# Mutating an antibody Fv against a Flavobacteriaceae recombinase domain-containing protein

The target is a recombinase domain-containing protein from Flavobacteriaceae, possibly just one domain of it.

Target: MKKLLRRDYIADVQRKLAVAGVTSRKGTPYSDKMISHVFNGRYQNPRIEKAILDVYLERKKAAEKDLKYKNKVLGIGTED

Starting Fv: VH: QVQLQQWGAGLLKPSETLSLTCGVYGESFGFQIYSWVRQPPGKRLEWIGEIKDKRDTNYHPSLKSRVTISLDMSKNQFSLNLTSVTAADTAVYFCARFGILFSGGRVPWGQGTLVTVSS VL: DIQMTQSPSFVSASVGDRVTITCRASQGISILMAWYQQKPGKAPKLVIYAADHLKSGVPSRFSGSGSGTEFTLTISSLQPEDFATYYCQHLLYGPSFGQGTKLEIK

This is the structural model for those sequences.
């Protein structure tokens, strides 16, 4: 999980939060620092955690698609 | 290693107030979310409520009118008060911290306290 | 409120069998969910978190899958110590548990 999220994940998470309409109790967007604190386990926020996991799932799916393409092109098969 | 240890009276009469305390060891209170859960004999786990800081509480709607969860930051403890108990409140009560993202899958539970409401 | 509907409620199986337990969320929870094992008189123990991540120290015969609203827990070859009650849980807002699945020896 952390390996797929090591770089440049905060902007993607902010987009997920904006689309979902997720804000603080005061109606303001969460800071990049708050997202980083949730990512590193210092703070718990289930709605931010869900957004982080949604970014993780997108990157995992993209990585799986890329691997399937390389296997097809390079003859490293899912087949014998 | 985070450990939760709980205590409080386990035998109550109807109309009394259930009061349990959970001590948190191996982490300080921060912005973690601490919960109380109960399990009536032979039945499923039921989430009661949670607390994040002194004022950020969330309770199951069916219990909201009778439940209070509170923090003592200086003792690193949180507590459950459930008023006006009946036989339906007989259960094993657990404290827990449900923070699994990037905690290595660590979800500490208290040891459980059987609370019996006699008739 | 997010409801977790678990099935089956009861499984009778033998050592070595493959068992699959399912859990459905009433709204999308991504992979913000967990599976627990509970034996009588004890607190639940985490088996799977984030739908498919095996908790450290849990045997590899346990696996999880799913995202959004549909999730599964699979035990590929039952061992005697696996007979217990299993619960799914969402971790979004107001975390709640499924009804449980009691896995008994046949």
């Amino acid at each position: 999980m952390k390996k797929l999220l090591r770089r440049d994940y905060i902007a993607d998470v902010q987009r997920k939060l904006a689309v979902a309409g997720v804000t603080s109790r005061k109606g303001t967007p969460y800071s990049d620092k708050m997202i980083s604190h949730v990512f590193n386990g210092r703070y718990q926020n289930p709605r931010i955690e869900k957004a982080i996991l949604d970014v993780y799932l997108e990157r995992k799916k993209a990585a799986e698609k890329d691997l399937k393409y390389k296997n097809k092109v390079l003859g490293i098969g899912t087949e014998d | 290693q985070v450990q939760l240890q709980q205590w409080g009276a386990g035998l109550l009469k109807p109309s009394e107030t259930l009061s349990l305390t959970c001590g948190v060891y191996g982490e300080s209170f921060g912005f973690q979310i601490y919960s109380w859960v109960r399990q009536p004999p032979g039945k499923r786990l039921e989430w009661i409520g949670e607390i994040k800081d002194k004022r950020d509480t969330n309770y199951h709607p069916s219990l909201k009118s009778r439940v209070t969860i509170s923090l003592d930051m200086s003792k690193n403890q949180f507590s459950l008060n459930l008023t006006s108990v009946t036989a339906a409140d007989t259960a094993v009560y657990f404290c827990a911290r449900f923070g699994i993202l990037f905690s290595g899958g660590r979800v500490p539970w208290g040891q459980g306290t059987l609370v019996t409401v006699s008739s | 409120d997010i409801q977790m509907t678990q099935s089956p409620s009861f499984v009778s199986a033998s050592v070595g069998d493959r068992v699959t337990i399912t859990c459905r969320a009433s709204q999308g929870i991504s992979i913000l969910m967990a599976w627990y094992q509970q034996k009588p008189g004890k607190a639940p123990k985490l088996v799977i978190y984030a739908a498919d991540h095996l908790k450290s120290g849990v045997p590899s015969r346990f696996s999880g899958s799913g995202s959004g609203t549909e999730f599964t827990l699979t035990i590929s070859s039952l061992q005697p110590e696996d007979f217990a009650t299993y619960y799914c849980q969402h971790l979004l807002y107001g975390p709640s548990f499924g009804q449980g699945t009691k896995l008994e020896i046949k």

The site spans a loop, Gly41 to Gln44, and the helix that follows, where Pro46 and Leu53 lie among charged residues. Binder residues are marked HC (heavy chain) or LC (light chain), and unmarked residues are the target's. Numbering is sequential along each chain.

All structures and effects on binding here are computed, not measured. Each mutant is compared with the parent, the best design so far.

## HC Lys52 to Thr, HC Arg97 to Tyr, LC Ser30 to Thr

HC Lys52 hydrogen-bonds to the Gln44 backbone, HC Arg97 grazes Gln44, and LC Ser30 hydrogen-bonds to Asp54. Once these mutations are introduced, the Fv becomes a far weaker predicted binder. It cannot be placed reliably on the target, so the cause is unclear.

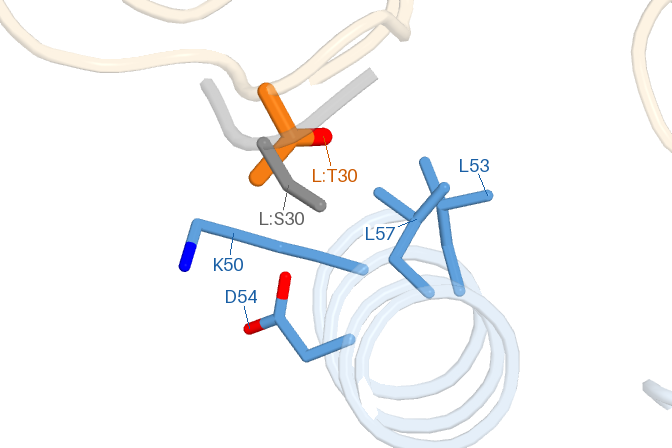
LC Ser30 to Thr near Lys50, Leu53 and Asp54, with the old side chain gray, the new one orange and target residues blue. These views use one predicted model apiece and draw its polar contacts as dashes; some don't hold up in repeat predictions, and the text doesn't count them.

## LC Leu91 to Arg

LC Leu91, in CDR-L3, only brushes Pro46. Should arginine be adopted, the target is expected to be held more weakly. The arginine finds no lasting partner, though HC Ser103 now meets Gly41. An unpaired charge may suit this position poorly.

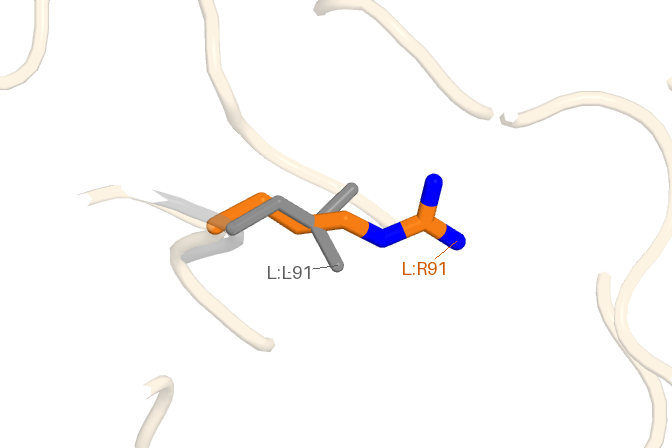
LC Leu91 to Arg, with the old binder overlaid on the new pose and no target residue close enough to draw.

## LC Leu32 to Tyr

LC Leu32, in CDR-L1, rests against Pro46 and Leu53. Versus the parent, the tyrosine mutant is predicted to bind about equally well. It keeps Leu53 and trades Pro46 for packing and a hydrogen bond with Glu49, apparently an even exchange.

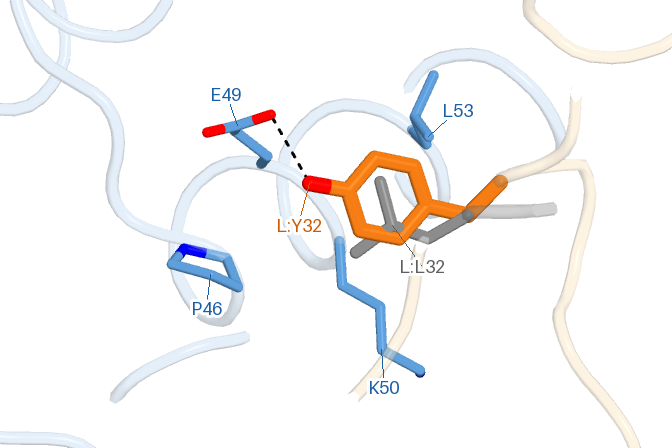
LC Leu32 to Tyr beside Pro46, Glu49, Lys50 and Leu53.

## HC Ile33 to Thr

HC Ile33, in CDR-H1, lies against Gln44 and Pro46, and its backbone hydrogen-bonds to Gln44. With threonine in place, modelled binding weakens. The backbone bond survives, but both packing contacts go, and HC Leu101 leaves Met1. Threonine is probably too small and polar to cover this patch.

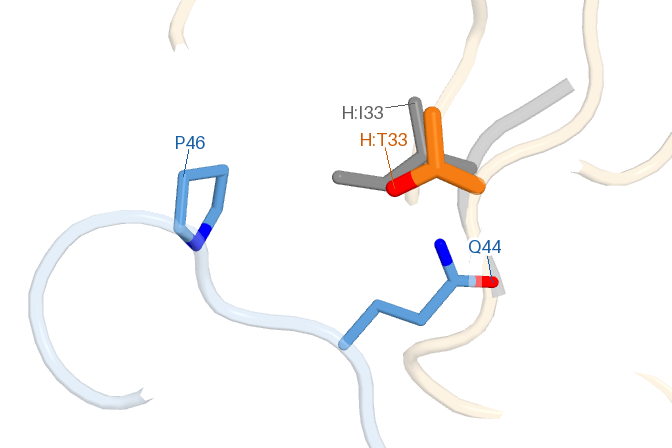
HC Ile33 to Thr beside Gln44 and Pro46.

## HC Phe31 to Ile

HC Phe31, in CDR-H1, leans on Tyr43 and shares a backbone-to-backbone hydrogen bond with Gln44. Should isoleucine replace it, the predicted hold stays about as tight. Both contacts persist, though HC Gln32 stops packing against Gln44. An aromatic ring seems unnecessary here.

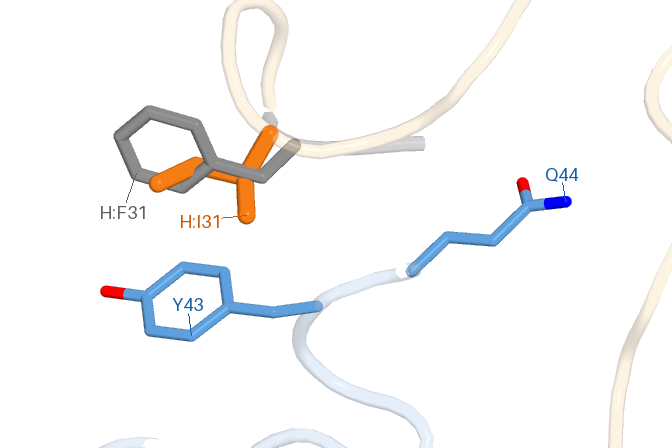
HC Phe31 to Ile beside Tyr43 and Gln44.

## HC Phe31 to Tyr, HC Asp56 to Glu, LC Leu32 to Tyr

HC Phe31 contacts Tyr43 and Gln44, HC Asp56 in CDR-H2 forms a salt bridge with Arg25, and LC Leu32 covers Pro46 and Leu53. Against the parent, computed binding is about the same. HC Tyr31 adds Met34, HC Glu56 keeps the bridge but loses packing, and LC Tyr32 swaps Pro46 for Lys50 and a hydrogen bond to Asp54. Gains and losses may cancel.

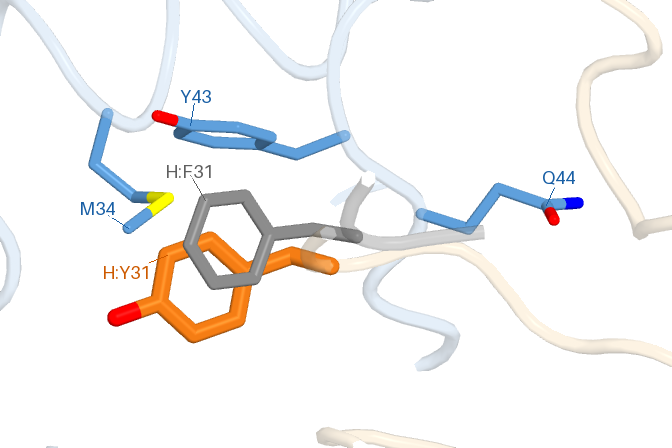
HC Phe31 to Tyr beside Met34, Tyr43 and Gln44.

## HC Phe31 to Ser, HC Phe98 to Tyr, HC Phe102 to Tyr

HC Phe31 sits on Tyr43. In CDR-H3, the HC Phe98 backbone bonds to Gln44, and HC Phe102 nestles among Met1, Phe39 and Ile52. Once all three change, predicted binding is weaker. No dependable pose emerges. A hydroxyl could be unwelcome in the nonpolar patch around HC Phe102, but that mutation is not isolated.

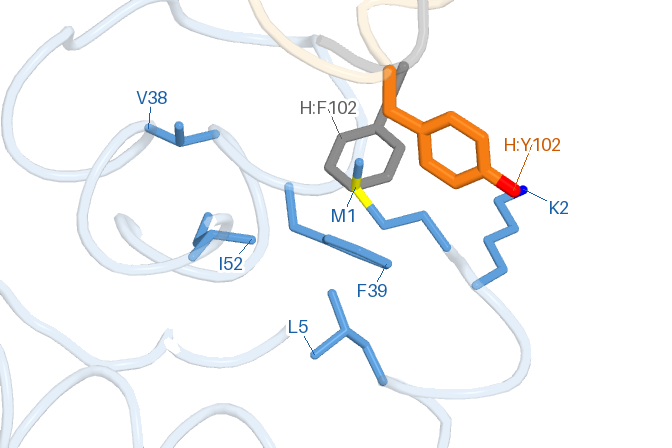
HC Phe102 to Tyr among Met1, Val38, Phe39 and Ile52.

## LC Ser30 to Asn, LC Asp52 to Gly, LC His53 to Arg

LC Ser30 bonds to Asp54, while in CDR-L2, LC Asp52 pairs with Lys60 and LC His53 touches Met1. Should this set be adopted, the target is expected to be held about equally tightly. LC Asn30 keeps Asp54 and adds Leu53, and LC Leu32 gains Glu49 and Lys50. This packing may offset the loss of both CDR-L2 contacts and of the HC Gln32 bonds to Gly41 and Arg42.

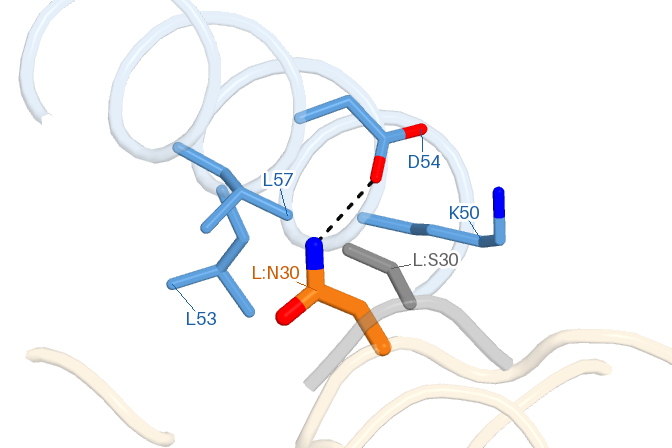
LC Ser30 to Asn near Lys50, Leu53, Asp54 and Leu57.

## HC Phe98 to Lys

HC Phe98 engages Gln44 only through its backbone. Versus the parent, lysine is predicted to bind worse. That bond remains and HC Gly99 adds another, but HC Phe31 and HC Gln32 lose their hydrogen bonds to the target loop. The ring may help position CDR-H1.

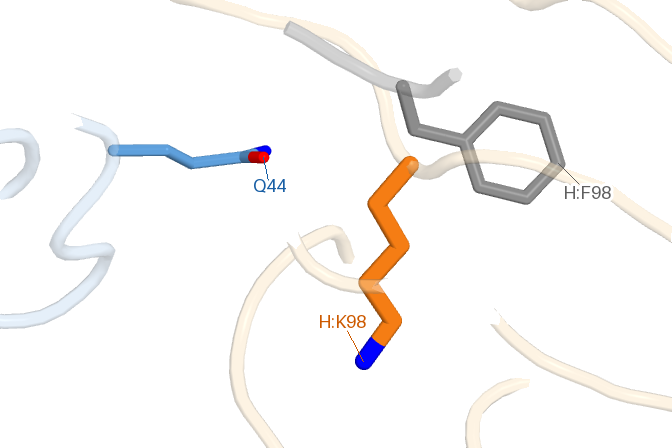
HC Phe98 to Lys beside Gln44.

## HC Ser103 to Arg

HC Ser103, in CDR-H3, has no consistent target contact. Once arginine is introduced, the Fv becomes a tighter predicted binder, and this mutant is the new parent. The arginine lies against Gly41 and hydrogen-bonds to its backbone, while LC Leu32 gains Glu49. A long donor reaching an exposed carbonyl likely outweighs the Gln44 contacts lost by HC Gln32 and HC Phe98.

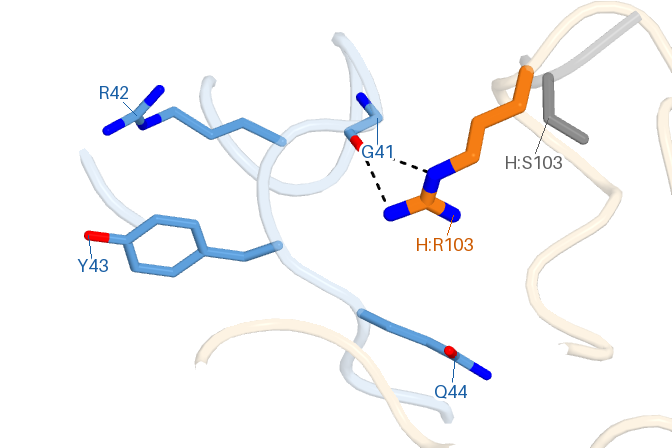
HC Ser103 to Arg beside Gly41, Arg42, Tyr43 and Gln44.

## LC Leu32 to Tyr, alongside HC Arg103

In this parent, LC Leu32 touches Glu49, Lys50 and Leu53. Should tyrosine be adopted now, the modelled hold is weaker. It again bonds to Glu49 and this time reaches Pro46, but both it and LC Ser30 lose Lys50. The formerly neutral swap may cost more because leucine is better seated in this parent.

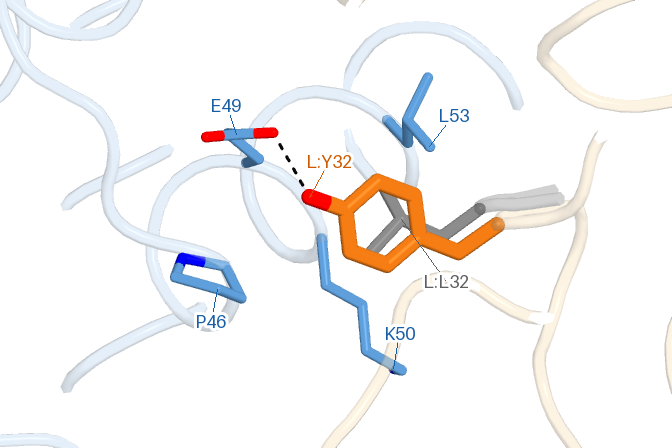
LC Leu32 to Tyr among Pro46, Glu49, Lys50 and Leu53.

## HC Gly99 to Met, LC Leu32 to Phe, LC Leu92 to Ile

HC Gly99 skims Gln44, LC Leu32 lies along the helix, and LC Leu92 in CDR-L3 covers Pro46 and Lys50. Compared with the parent, predicted binding is far worse. HC Met99 reaches Gly41 and Gln44, but LC Phe32 loses Glu49 and LC Ile92 has no stable contact. Poorer helix packing is a plausible cause, though the mutations cannot be separated.

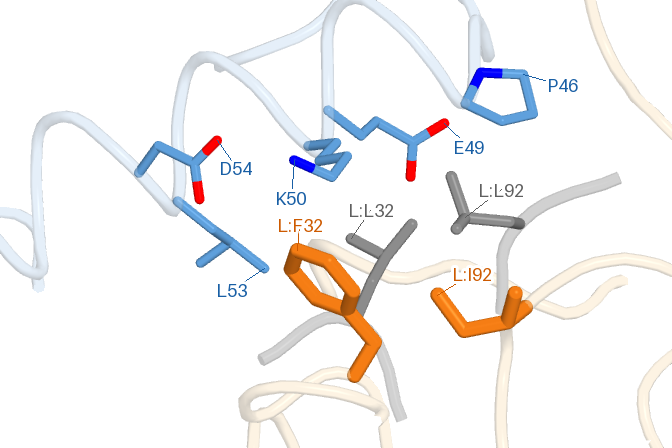
LC Leu32 to Phe and LC Leu92 to Ile near Pro46, Glu49, Lys50 and Leu53.

## HC Arg97 to Lys, HC Leu101 to Lys, LC Leu92 to Lys

HC Arg97 grazes Gln44, HC Leu101 meets Leu53, and LC Leu92 covers Pro46 and Lys50. With the lysines introduced, computed binding becomes far weaker. Both leucines' contacts vanish, and HC Arg103 shifts from Gly41 to Phe39 and Asn40. Charged side chains probably substitute poorly for this nonpolar packing.

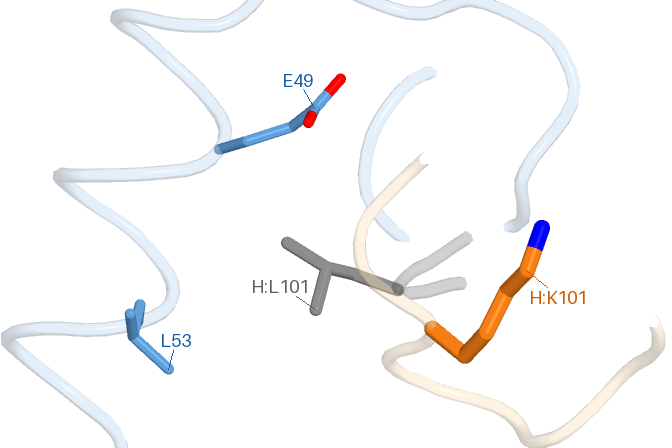
HC Leu101 to Lys near Glu49 and Leu53.

## HC Gln32 to Lys, HC Phe98 to Ser, LC Leu32 to Phe

HC Gln32 bonds to the Arg42 backbone, HC Phe98 scarcely reaches Gln44, and LC Leu32 touches Glu49, Lys50 and Leu53. Should these mutations be adopted, the target is predicted to be held far more weakly. The complex is too uncertain for contacts to explain why.

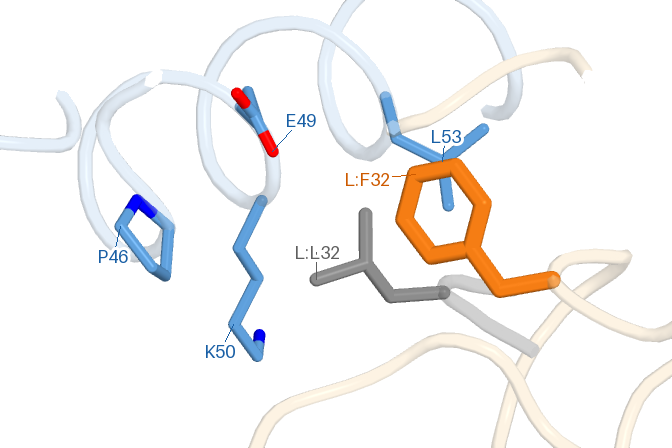
LC Leu32 to Phe near Pro46, Glu49, Lys50 and Leu53.

## HC Phe98 to Leu

HC Phe98 makes only glancing contact with Gln44. Versus the parent, leucine is predicted to bind worse. It is equally peripheral, yet LC Leu32 loses Glu49. As with lysine, contacts change elsewhere, suggesting that phenylalanine supports the binding loops from within.

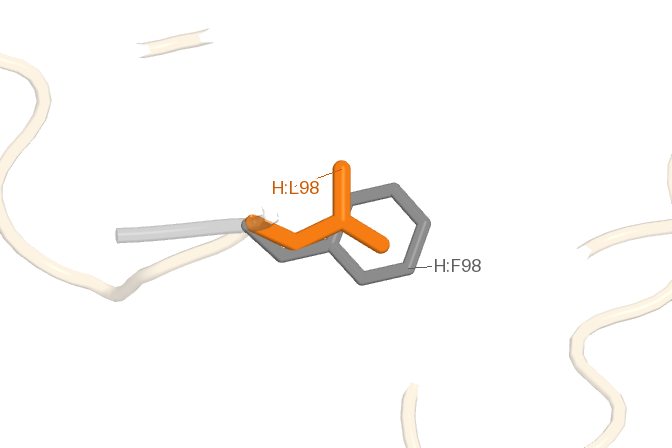
HC Phe98 to Leu, with no target residue near enough to show.

## HC Ile33 to Tyr, HC Gly99 to Ser, HC Gly104 to Asn

HC Ile33 covers Gln44 and Pro46, HC Gly99 skims Gln44, and HC Gly104 has no regular partner. Once these mutations are in, predicted binding is tighter, and all three are kept. HC Tyr33 preserves the isoleucine's contacts, HC Ser99 packs against Gln44, and HC Asn104 stays unengaged. HC Lys52 gains a hydrogen bond to Tyr43, and LC Tyr93 meets Arg47. A closer fit around Gln44 may be responsible, but no single mutation can be credited.

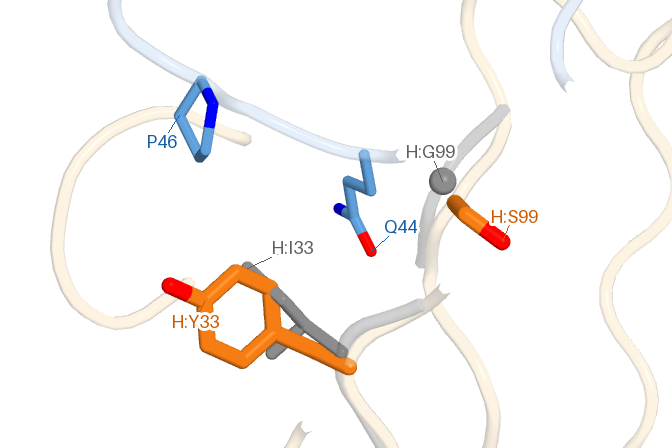
HC Ile33 to Tyr and HC Gly99 to Ser beside Gln44 and Pro46.

## HC Tyr33, HC Ser99, HC Arg103 and HC Asn104 together

The best design carries these four mutations and is predicted to bind far better than the starting Fv. Confidence in its modelled interface is moderate.

Final Fv: VH: QVQLQQWGAGLLKPSETLSLTCGVYGESFGFQYYSWVRQPPGKRLEWIGEIKDKRDTNYHPSLKSRVTISLDMSKNQFSLNLTSVTAADTAVYFCARFSILFRNGRVPWGQGTLVTVSS VL: DIQMTQSPSFVSASVGDRVTITCRASQGISILMAWYQQKPGKAPKLVIYAADHLKSGVPSRFSGSGSGTEFTLTISSLQPEDFATYYCQHLLYGPSFGQGTKLEIK

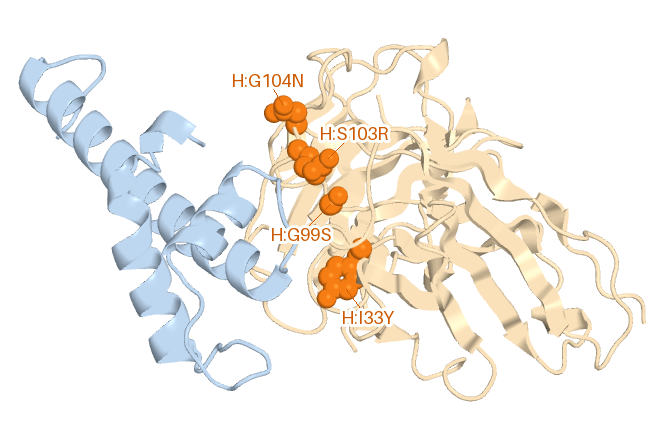
The final complex, with the target pale blue, the binder pale orange and the mutated side chains as orange spheres.

## What the target wants from a binder

At the target loop, the predictions favor backbone hydrogen bonds to Gln44 from HC positions 31 and 33, with sizeable side chains covering Tyr43 and Pro46. Phenylalanine or isoleucine serves at HC 31, and isoleucine or tyrosine at HC 33, where threonine falls short. Long donors reach the loop's backbone from HC Gln32, HC Lys52 and HC Arg103, the last being the only gain traced to one mutation.

Along the helix, they favor nonpolar packing: leucines at LC 32, LC 92 and HC 101 over Pro46, Lys50 and Leu53, and HC Phe102 against Phe39 and Ile52. Aromatics at LC 32 bring no predicted gain, and the salt bridge to Lys60 appears replaceable.

They argue against replacing HC Phe98 or putting arginine at LC 91, although neither position has much direct contact. On the evidence of a combined mutant only, they also disfavor lysines in place of the helix-facing leucines.